Client: This site mixes exposed hydrophobic side chains on helices with charged strands and loops, so a binder has to cover the greasy parts without stranding the charges. The target is a winged helix-turn-helix domain-containing protein from Thermoplasmata, and the binder is an antibody Fv.

Target: MDVSRMFGESAGKVWNYLMERGPSSERKLRRKTKLEEREFFGAVGWLAREDKIAKERNIYMIGKTNLTWEIGSRAGKVWKALSIWGELSEDELSNLLDMERREVLSALGWLAREDKVEFVNNRWRLKEIIE

Starting design: VH: QVQLVQSGAEVKKPGSSVKVSCKASGGISRRNAINWVRQAPGQGLEWMGGINIYEGVTNYAQKFQGRVTITADKSTSTAYMELSSLRSEDTAVYYCARKTSSGSSSNYAMGVWGQGTTVTVSS VL: QSVLTQPPSASGTPGQRVTISCSGSSSNIGLLPVNWYQQLPGTAPKLLIYDNNKRPSGVPDRFSGSKSGTSASLAISGLQSEDEADYYCAALLSSLFEVVFGGGIKLTVL

This is the structural model for those sequences.
Amino acid sequence: MDVSRMFGESAGKVWNYLMERGPSSERKLRRKTKLEEREFFGAVGWLAREDKIAKERNIYMIGKTNLTWEIGSRAGKVWKALSIWGELSEDELSNLLDMERREVLSALGWLAREDKVEFVNNRWRLKEIIE
Amino acid sequence: QVQLVQSGAEVKKPGSSVKVSCKASGGISRRNAINWVRQAPGQGLEWMGGINIYEGVTNYAQKFQGRVTITADKSTSTAYMELSSLRSEDTAVYYCARKTSSGSSSNYAMGVWGQGTTVTVSS
Amino acid sequence: QSVLTQPPSASGTPGQRVTISCSGSSSNIGLLPVNWYQQLPGTAPKLLIYDNNKRPSGVPDRFSGSKSGTSASLAISGLQSEDEADYYCAALLSSLFEVVFGGGIKLTVL
Repeated sequence: MDVSRMFGESAGKVWNYLMERGPSSERKLRRKTKLEEREFFGAVGWLAREDKIAKERNIYMIGKTNLTWEIGSRAGKVWKALSIWGELSEDELSNLLDMERREVLSALGWLAREDKVEFVNNRWRLKEIIE
Repeated sequence: QVQLVQSGAEVKKPGSSVKVSCKASGGISRRNAINWVRQAPGQGLEWMGGINIYEGVTNYAQKFQGRVTITADKSTSTAYMELSSLRSEDTAVYYCARKTSSGSSSNYAMGVWGQGTTVTVSS
Repeated sequence: QSVLTQPPSASGTPGQRVTISCSGSSSNIGLLPVNWYQQLPGTAPKLLIYDNNKRPSGVPDRFSGSKSGTSASLAISGLQSEDEADYYCAALLSSLFEVVFGGGIKLTVL
């Protein structure tokens, strides 16, 4: 599956809902957009990388992101793990980095927006650079 | 076939440093890392650290933090391990290793090994 | 004292099945894959099993790996004289972000 396309499409659904309906809880967003956990938290990471989403407590809203420190730093840790250890599943990343699955997923959404990662055979890896 | 070729044996005095090289003949990849593993005479295997040659990202075992420096030269596909403040207990064979290019495995599934470099520390 | 514990030795006779153990904890074997290495005398280690139970190309199917809880096992069926070697388990240590090896086990074929 092309997870960059999936996360980008999911990001669009979250963005459109927030544009039309205003600030919304995680529960309402997932229910109304019909996004599963991977799609939703990946979309949050993607939108945060684009500087398009903010969160206060459990409420998501359109705006300049306040999630760069939280999601961006986790994305750096995931990137380093993939650089050193190669291919890792979401569970392996969660266990290795002591991160909740949703935190791993948002970090991966951030990296996917940067076109740095791909998902193959249930494992994540860095995209090769073609020169 | 990927091969890892290491520098030759070294004899060192206590307190000095040693730098071992490991050249990868099959090119480098953003996905692969070179691991450094040592083995003292009659003893088991001990991981020291690793480097992604392409990215320059390093990771060290806590035991060796501060004494080991792992570097790479991307243009020659070569990794280096330097161990400082040598003692007699650092006498060992030092291996570099990485995953095979054909497997869908992590970098710590070390399927390709260098020939080993014997480092002897004696006065 | 290794984070991964292996018995120091084992033995068997040709044709026998031998099982070699590796004990860890929830911070390594319990949560992360186990690899196994064979080391013949005077040679570099050879990857024998990866991802708990997968064999690299060229490893005979008489070698098999398994994991249960925080313990891993390597089984060798149809034991042969060339199987006389040291065997190491290895895993990632999640809290320290590094590789750990078991202490190794010397298998003697009688």

Consultant: The structures and binding changes here all come from computational prediction, with no laboratory measurement. Binder residues carry VH or VL and are numbered sequentially along each chain; residues without a chain label are the target's. Each candidate is built on, and compared with, the best design so far, called the template.

Client: VL L92, in CDR-L3, rests against target W85 and L96. What does VL L92K do?

Consultant: Predicted binding is reduced. Lysine keeps the W85 contact but loses L96, and its charge probably sits poorly among these hydrophobic neighbours.

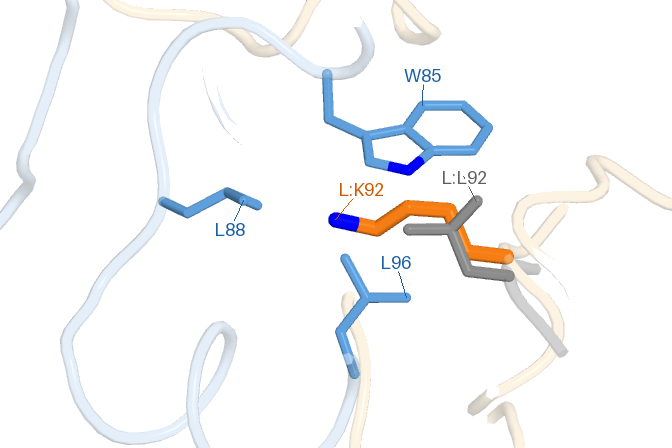
VL L92K beside target W85, L88 and L96, with the old side chain gray, the new one orange and target residues blue. In every panel, a dashed line is a polar contact in that particular model; only those that persist from model to model count as bonds in the text.

Client: What about VH S29E/R31F with VL V99E? VH S29 hydrogen-bonds to E128, VH R31 forms salt bridges with E118 and E128, and VL V99 touches W85.

Consultant: The combination is expected to hurt. VH E29 has no steady partner, VH F31 lies against S83 through G86 instead, and VL E99 only grazes W85. VH N107 also loses its hydrogen bonds to the target backbone. The lost polar pairing may matter, but no single mutation can be blamed.

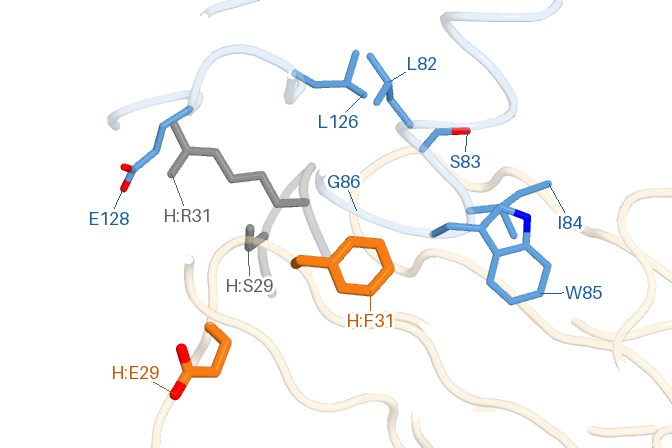
VH S29E/R31F with target L82 through G86, L126 and E128.

Client: Consider VH E55F/V57I with VL L92M. VH E55 touches W79, VH V57 spans W79, K80, S83 and I84, and VL L92 meets W85 and L96.

Consultant: Predicted binding is unchanged, so the template stays. VH F55 adds S83 and L126, VH I57 gives up S83, and VL M92 keeps leucine's partners. These hydrophobic replacements seem tolerated as a set.

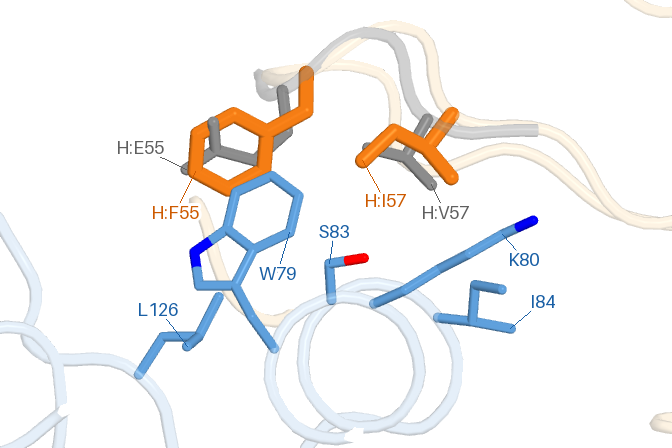
VH E55F/V57I with target W79, K80, S83, I84 and L126.

Client: VL V99 sits against W85. How does VL V99W fare?

Consultant: It is expected to hurt. Tryptophan still meets W85, and VH Y108 gains L88, but hydrogen bonds from VH N107 to the I84 backbone and from VH R30 to the K127 backbone disappear. In these surroundings, the larger ring may shift the fit.

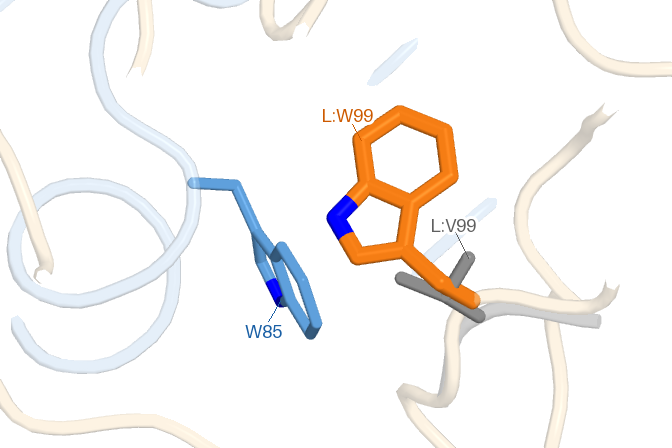
VL V99W next to target W85.

Client: And VH E55N, where the CDR-H2 glutamate leans on W79?

Consultant: No real change is predicted. Asparagine keeps W79 and adds a hydrogen bond to S83, which may only repay the cost of displacing water.

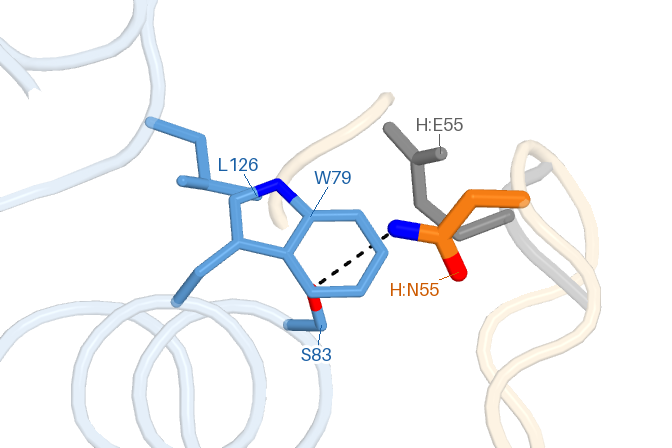
VH E55N with target W79, S83 and L126.

Client: In CDR-L1, VL L32 contacts E92. What happens with VL L32Y?

Consultant: Predicted binding stays about level. Tyrosine touches E92 without finding a new partner, while VL P33 loses E92 and VL F97 loses L97. The substitution apparently offers no net advantage.

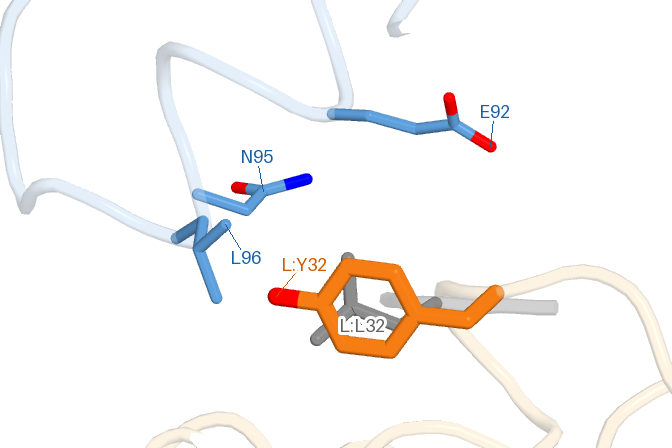
VL L32Y with target E92, N95 and L96.

Client: What about VL L32F, replacing that same leucine against E92?

Consultant: Predicted binding is improved, and this candidate becomes the template. Phenylalanine keeps E92 and also reaches L96, plausibly extending the hydrophobic cover. Tyrosine does not make that contact, perhaps because its hydroxyl favors another ring placement.

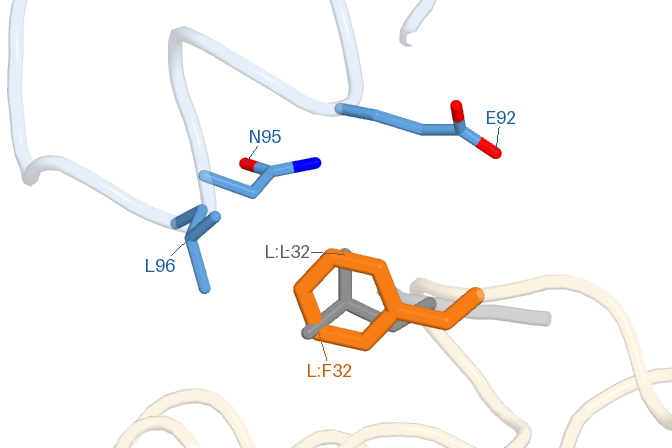
VL L32F with target E92, N95 and L96.

Client: VH R31, in CDR-H1, pairs with E118 and E128, lies against R125 and hydrogen-bonds to the L126 backbone. What does VH R31Y do?

Consultant: It is expected to hurt badly. Tyrosine rests on R125 and E128, but the salt bridges and backbone bond vanish, as does the bond from VH S29 to E128. Pairing with the glutamates seems to outweigh any repulsion between arginine and the nearby R125.

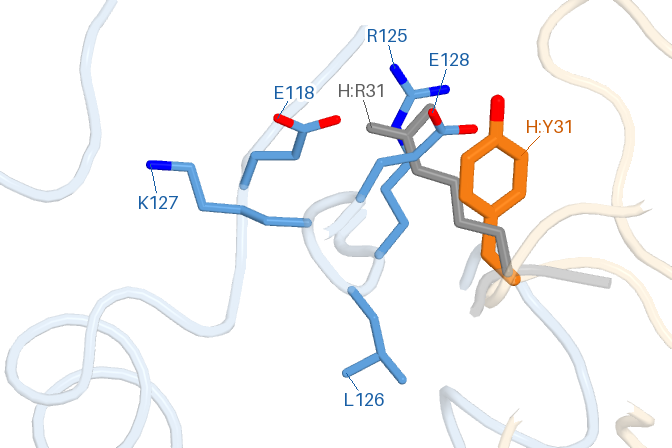
VH R31Y with target E118 and R125 through E128.

Client: Take VH S105Y with VL F97N/V99W. VH S105 brushes E87, VL F97 covers A81, W85 and L96, and VL V99 touches W85.

Consultant: Predicted binding is essentially unchanged. VH Y105 finds no lasting contact, VL N97 retains only L96, and VL W99 stays on W85. VH N107 loses its backbone bonds, while VH Y108 gains L88 and a hydrogen bond to E92. Since VL V99W alone is unfavorable on the earlier template, something here may compensate, possibly the room left by a smaller residue at VL 97.

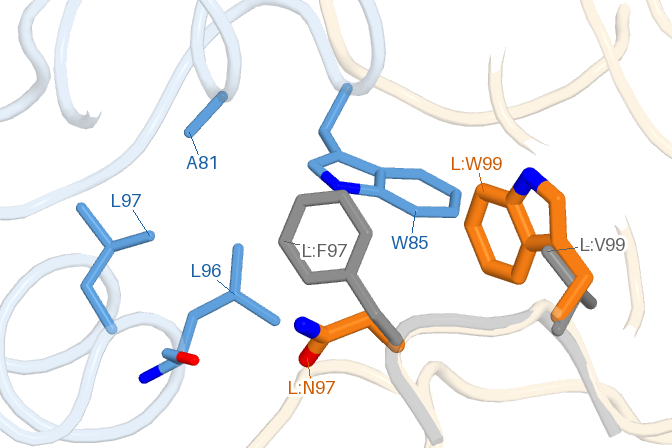
VL F97N/V99W with target A81, W85, L96 and L97.

Client: How about VH S105T alone, at that glancing contact with E87?

Consultant: It is expected to make little difference. Threonine also just skims E87. The neighbouring VH S104 gains a hydrogen bond to E87 and VL P33 loses E92, with no evident net benefit.

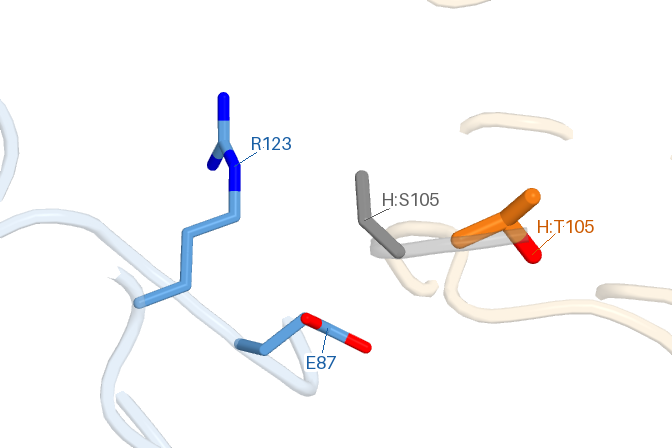
VH S105T with target E87 and R123.

Client: VH R30 lies along L126 and I129. What follows from VH R30G?

Consultant: Predicted binding is reduced. Glycine scarcely reaches L126 and E128, and VH S29 loses its bond to E128. Arginine's long side chain probably supplies useful packing, and glycine may also loosen the loop.

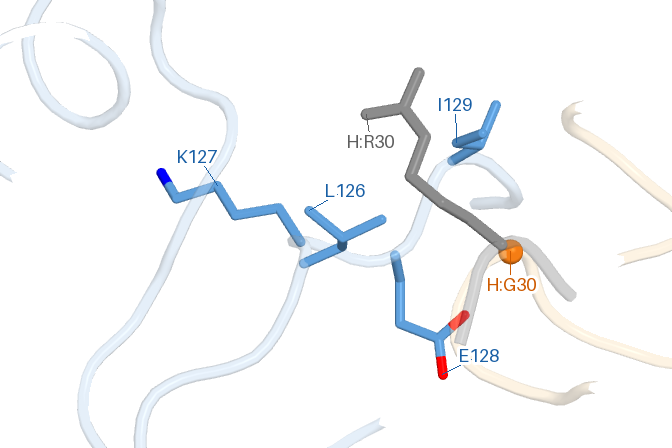
VH R30G with target L126, K127, E128 and I129.

Client: In CDR-H3, VH N107 nestles against I84 and W85, hydrogen-bonds to the I84 backbone and pairs backbone to backbone with W85. What about VH N107I?

Consultant: Predicted binding is sharply reduced. Isoleucine sits against E87 and L88 instead, and those hydrogen bonds are gone. Its branched, nonpolar side chain cannot replace the amide's bonding and probably displaces the loop.

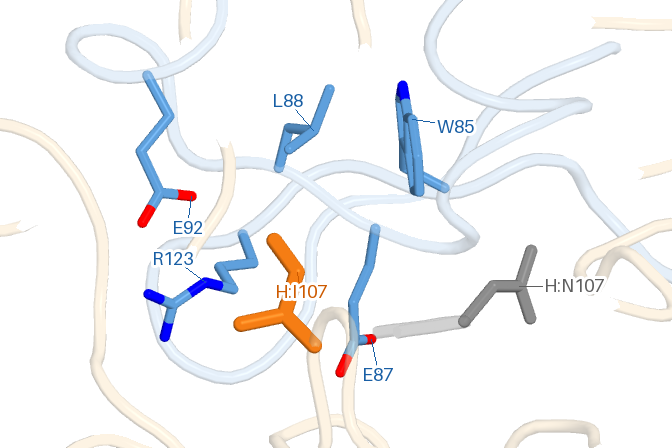
VH N107I, with the old binder laid onto the new pose, near target W85, E87, L88 and E92.

Client: VL F97 contacts A81, W85 and L96. How does VL F97G compare?

Consultant: It is expected to help, and it joins VL L32F in the template. Glycine hardly touches W85 and L96, and VL P33 loses E92, so the contacts don't explain the gain. Relief of crowding or an easier loop conformation is possible.

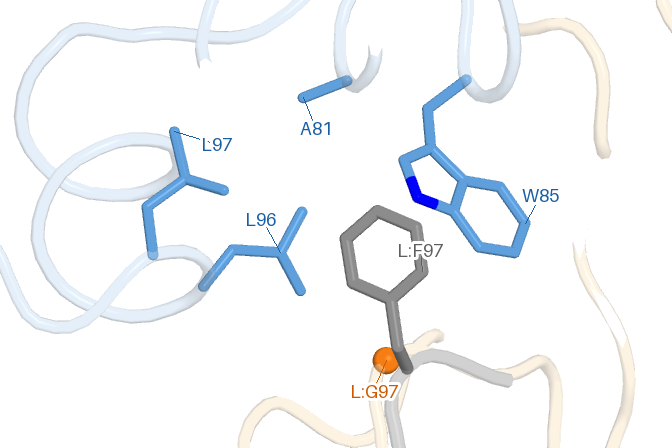
VL F97G with target A81, W85, L96 and L97.

Client: What does VH N107M do to the asparagine's hold on I84 and W85, and to the design?

Consultant: This mutation is expected to hurt. Methionine touches W85, L88 and E92 but makes neither backbone bond. As with isoleucine, hydrophobic contact appears a poor substitute for asparagine's polar fit.

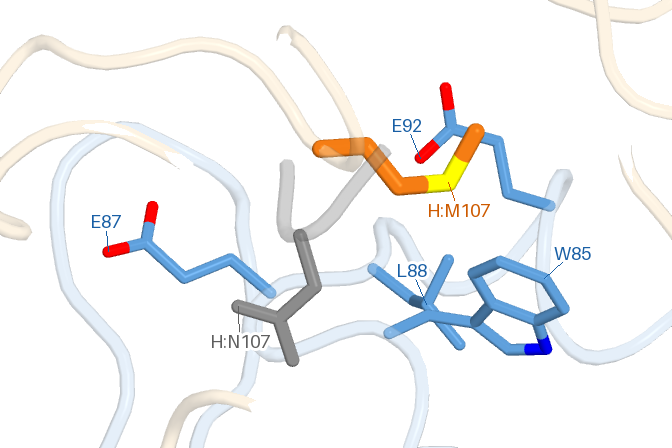
VH N107M, with the old binder laid onto the new pose, near target W85, E87, L88 and E92.

Client: Consider VH G50P/Y54F/S105G. In the template, VH G50 is just within reach of I84, VH Y54 touches I129, and VH S105 rests on E87.

Consultant: Predicted binding is improved, and all three mutations enter the template. VH P50 settles against I84, VH F54 keeps I129, and the VH G105 backbone hydrogen-bonds to E87. VL D51 also regains a salt bridge with R123, while VH N52 loses its packing against S83. Better cover of I84 and a repositioned CDR-H3 could both contribute, but their effects cannot be separated.

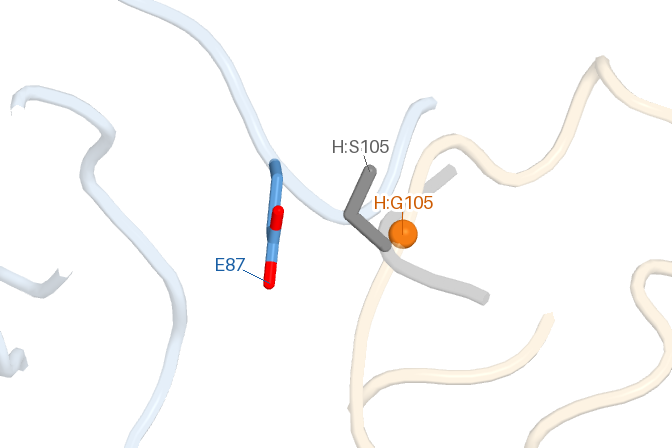
VH S105G beside target E87.

Client: On this template, VL L92 touches only W85. What does VL L92K do here?

Consultant: A large drop in binding is predicted. Lysine still meets W85, but the salt bridges from VH R31 to E128 and from VL D51 to R123 are lost. A charge beside W85 again looks unwelcome, and here it may disturb the wider interface.

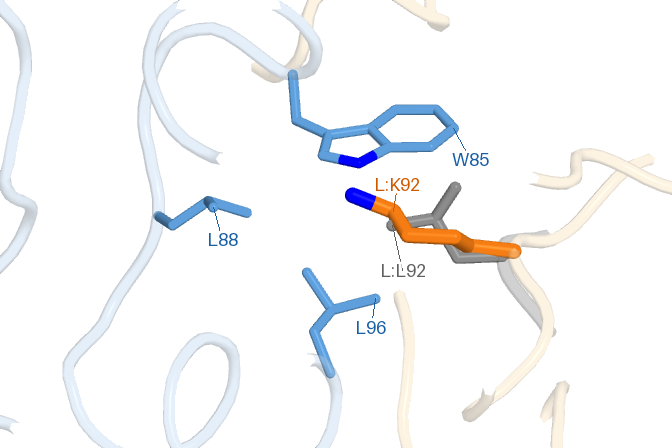
VL L92K with target W85, L88 and L96.

Client: And VH R31H, replacing the arginine that bridges to E118 and E128 and bonds to the L126 backbone?

Consultant: Predicted binding is reduced. Histidine preserves the backbone bond and touches R125, K127 and E128, but forms no salt bridge. Being shorter and mostly neutral, it probably cannot satisfy the glutamates.

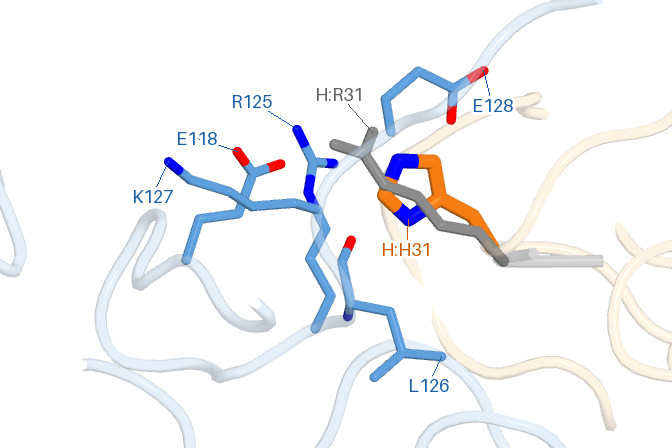
VH R31H with target E118 and R125 through E128.

Client: Which design ranks highest overall?

Consultant: The one with VH G50P/Y54F/S105G and VL L32F/F97G. Its predicted binding is greatly improved over the start, and its interface is modelled with confidence.

Its sequence: VH: QVQLVQSGAEVKKPGSSVKVSCKASGGISRRNAINWVRQAPGQGLEWMGPINIFEGVTNYAQKFQGRVTITADKSTSTAYMELSSLRSEDTAVYYCARKTSSGSGSNYAMGVWGQGTTVTVSS VL: QSVLTQPPSASGTPGQRVTISCSGSSSNIGLFPVNWYQQLPGTAPKLLIYDNNKRPSGVPDRFSGSKSGTSASLAISGLQSEDEADYYCAALLSSLGEVVFGGGIKLTVL

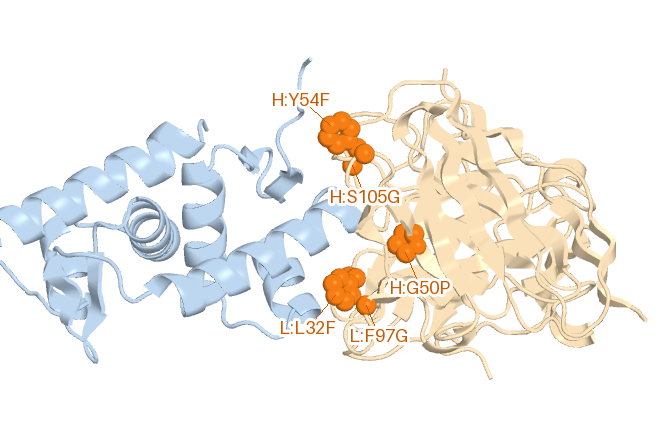
The final complex, with the target pale blue, the binder pale orange and side chains that differ from the start as orange spheres.

Client: So what does this target want from a binder?

Consultant: The predictions favor hydrophobic cover around I84 and W85, flanked by specific polar contacts. VH P50 and VH V57 meet I84, while VH W47, VH Y108, VL L92 and VL V99 surround W85. Phenylalanine at VL 32 extends the cover to L96, where tyrosine brings no gain.

For polar contacts, they favor arginine at VH 31 for E118 and E128, and asparagine at VH 107 for the backbone of I84 and W85. The long arginine at VH 30 is worth keeping against L126 and I129. Glycine is preferred to phenylalanine at VL 97, and VH G50P/Y54F/S105G is favored as a set, while VH 55 appears tolerant.

They argue against lysine at VL 92, aromatic rings at VH 31, hydrophobic replacements at VH 107, glycine at VH 30, and tryptophan as a lone change at VL 99.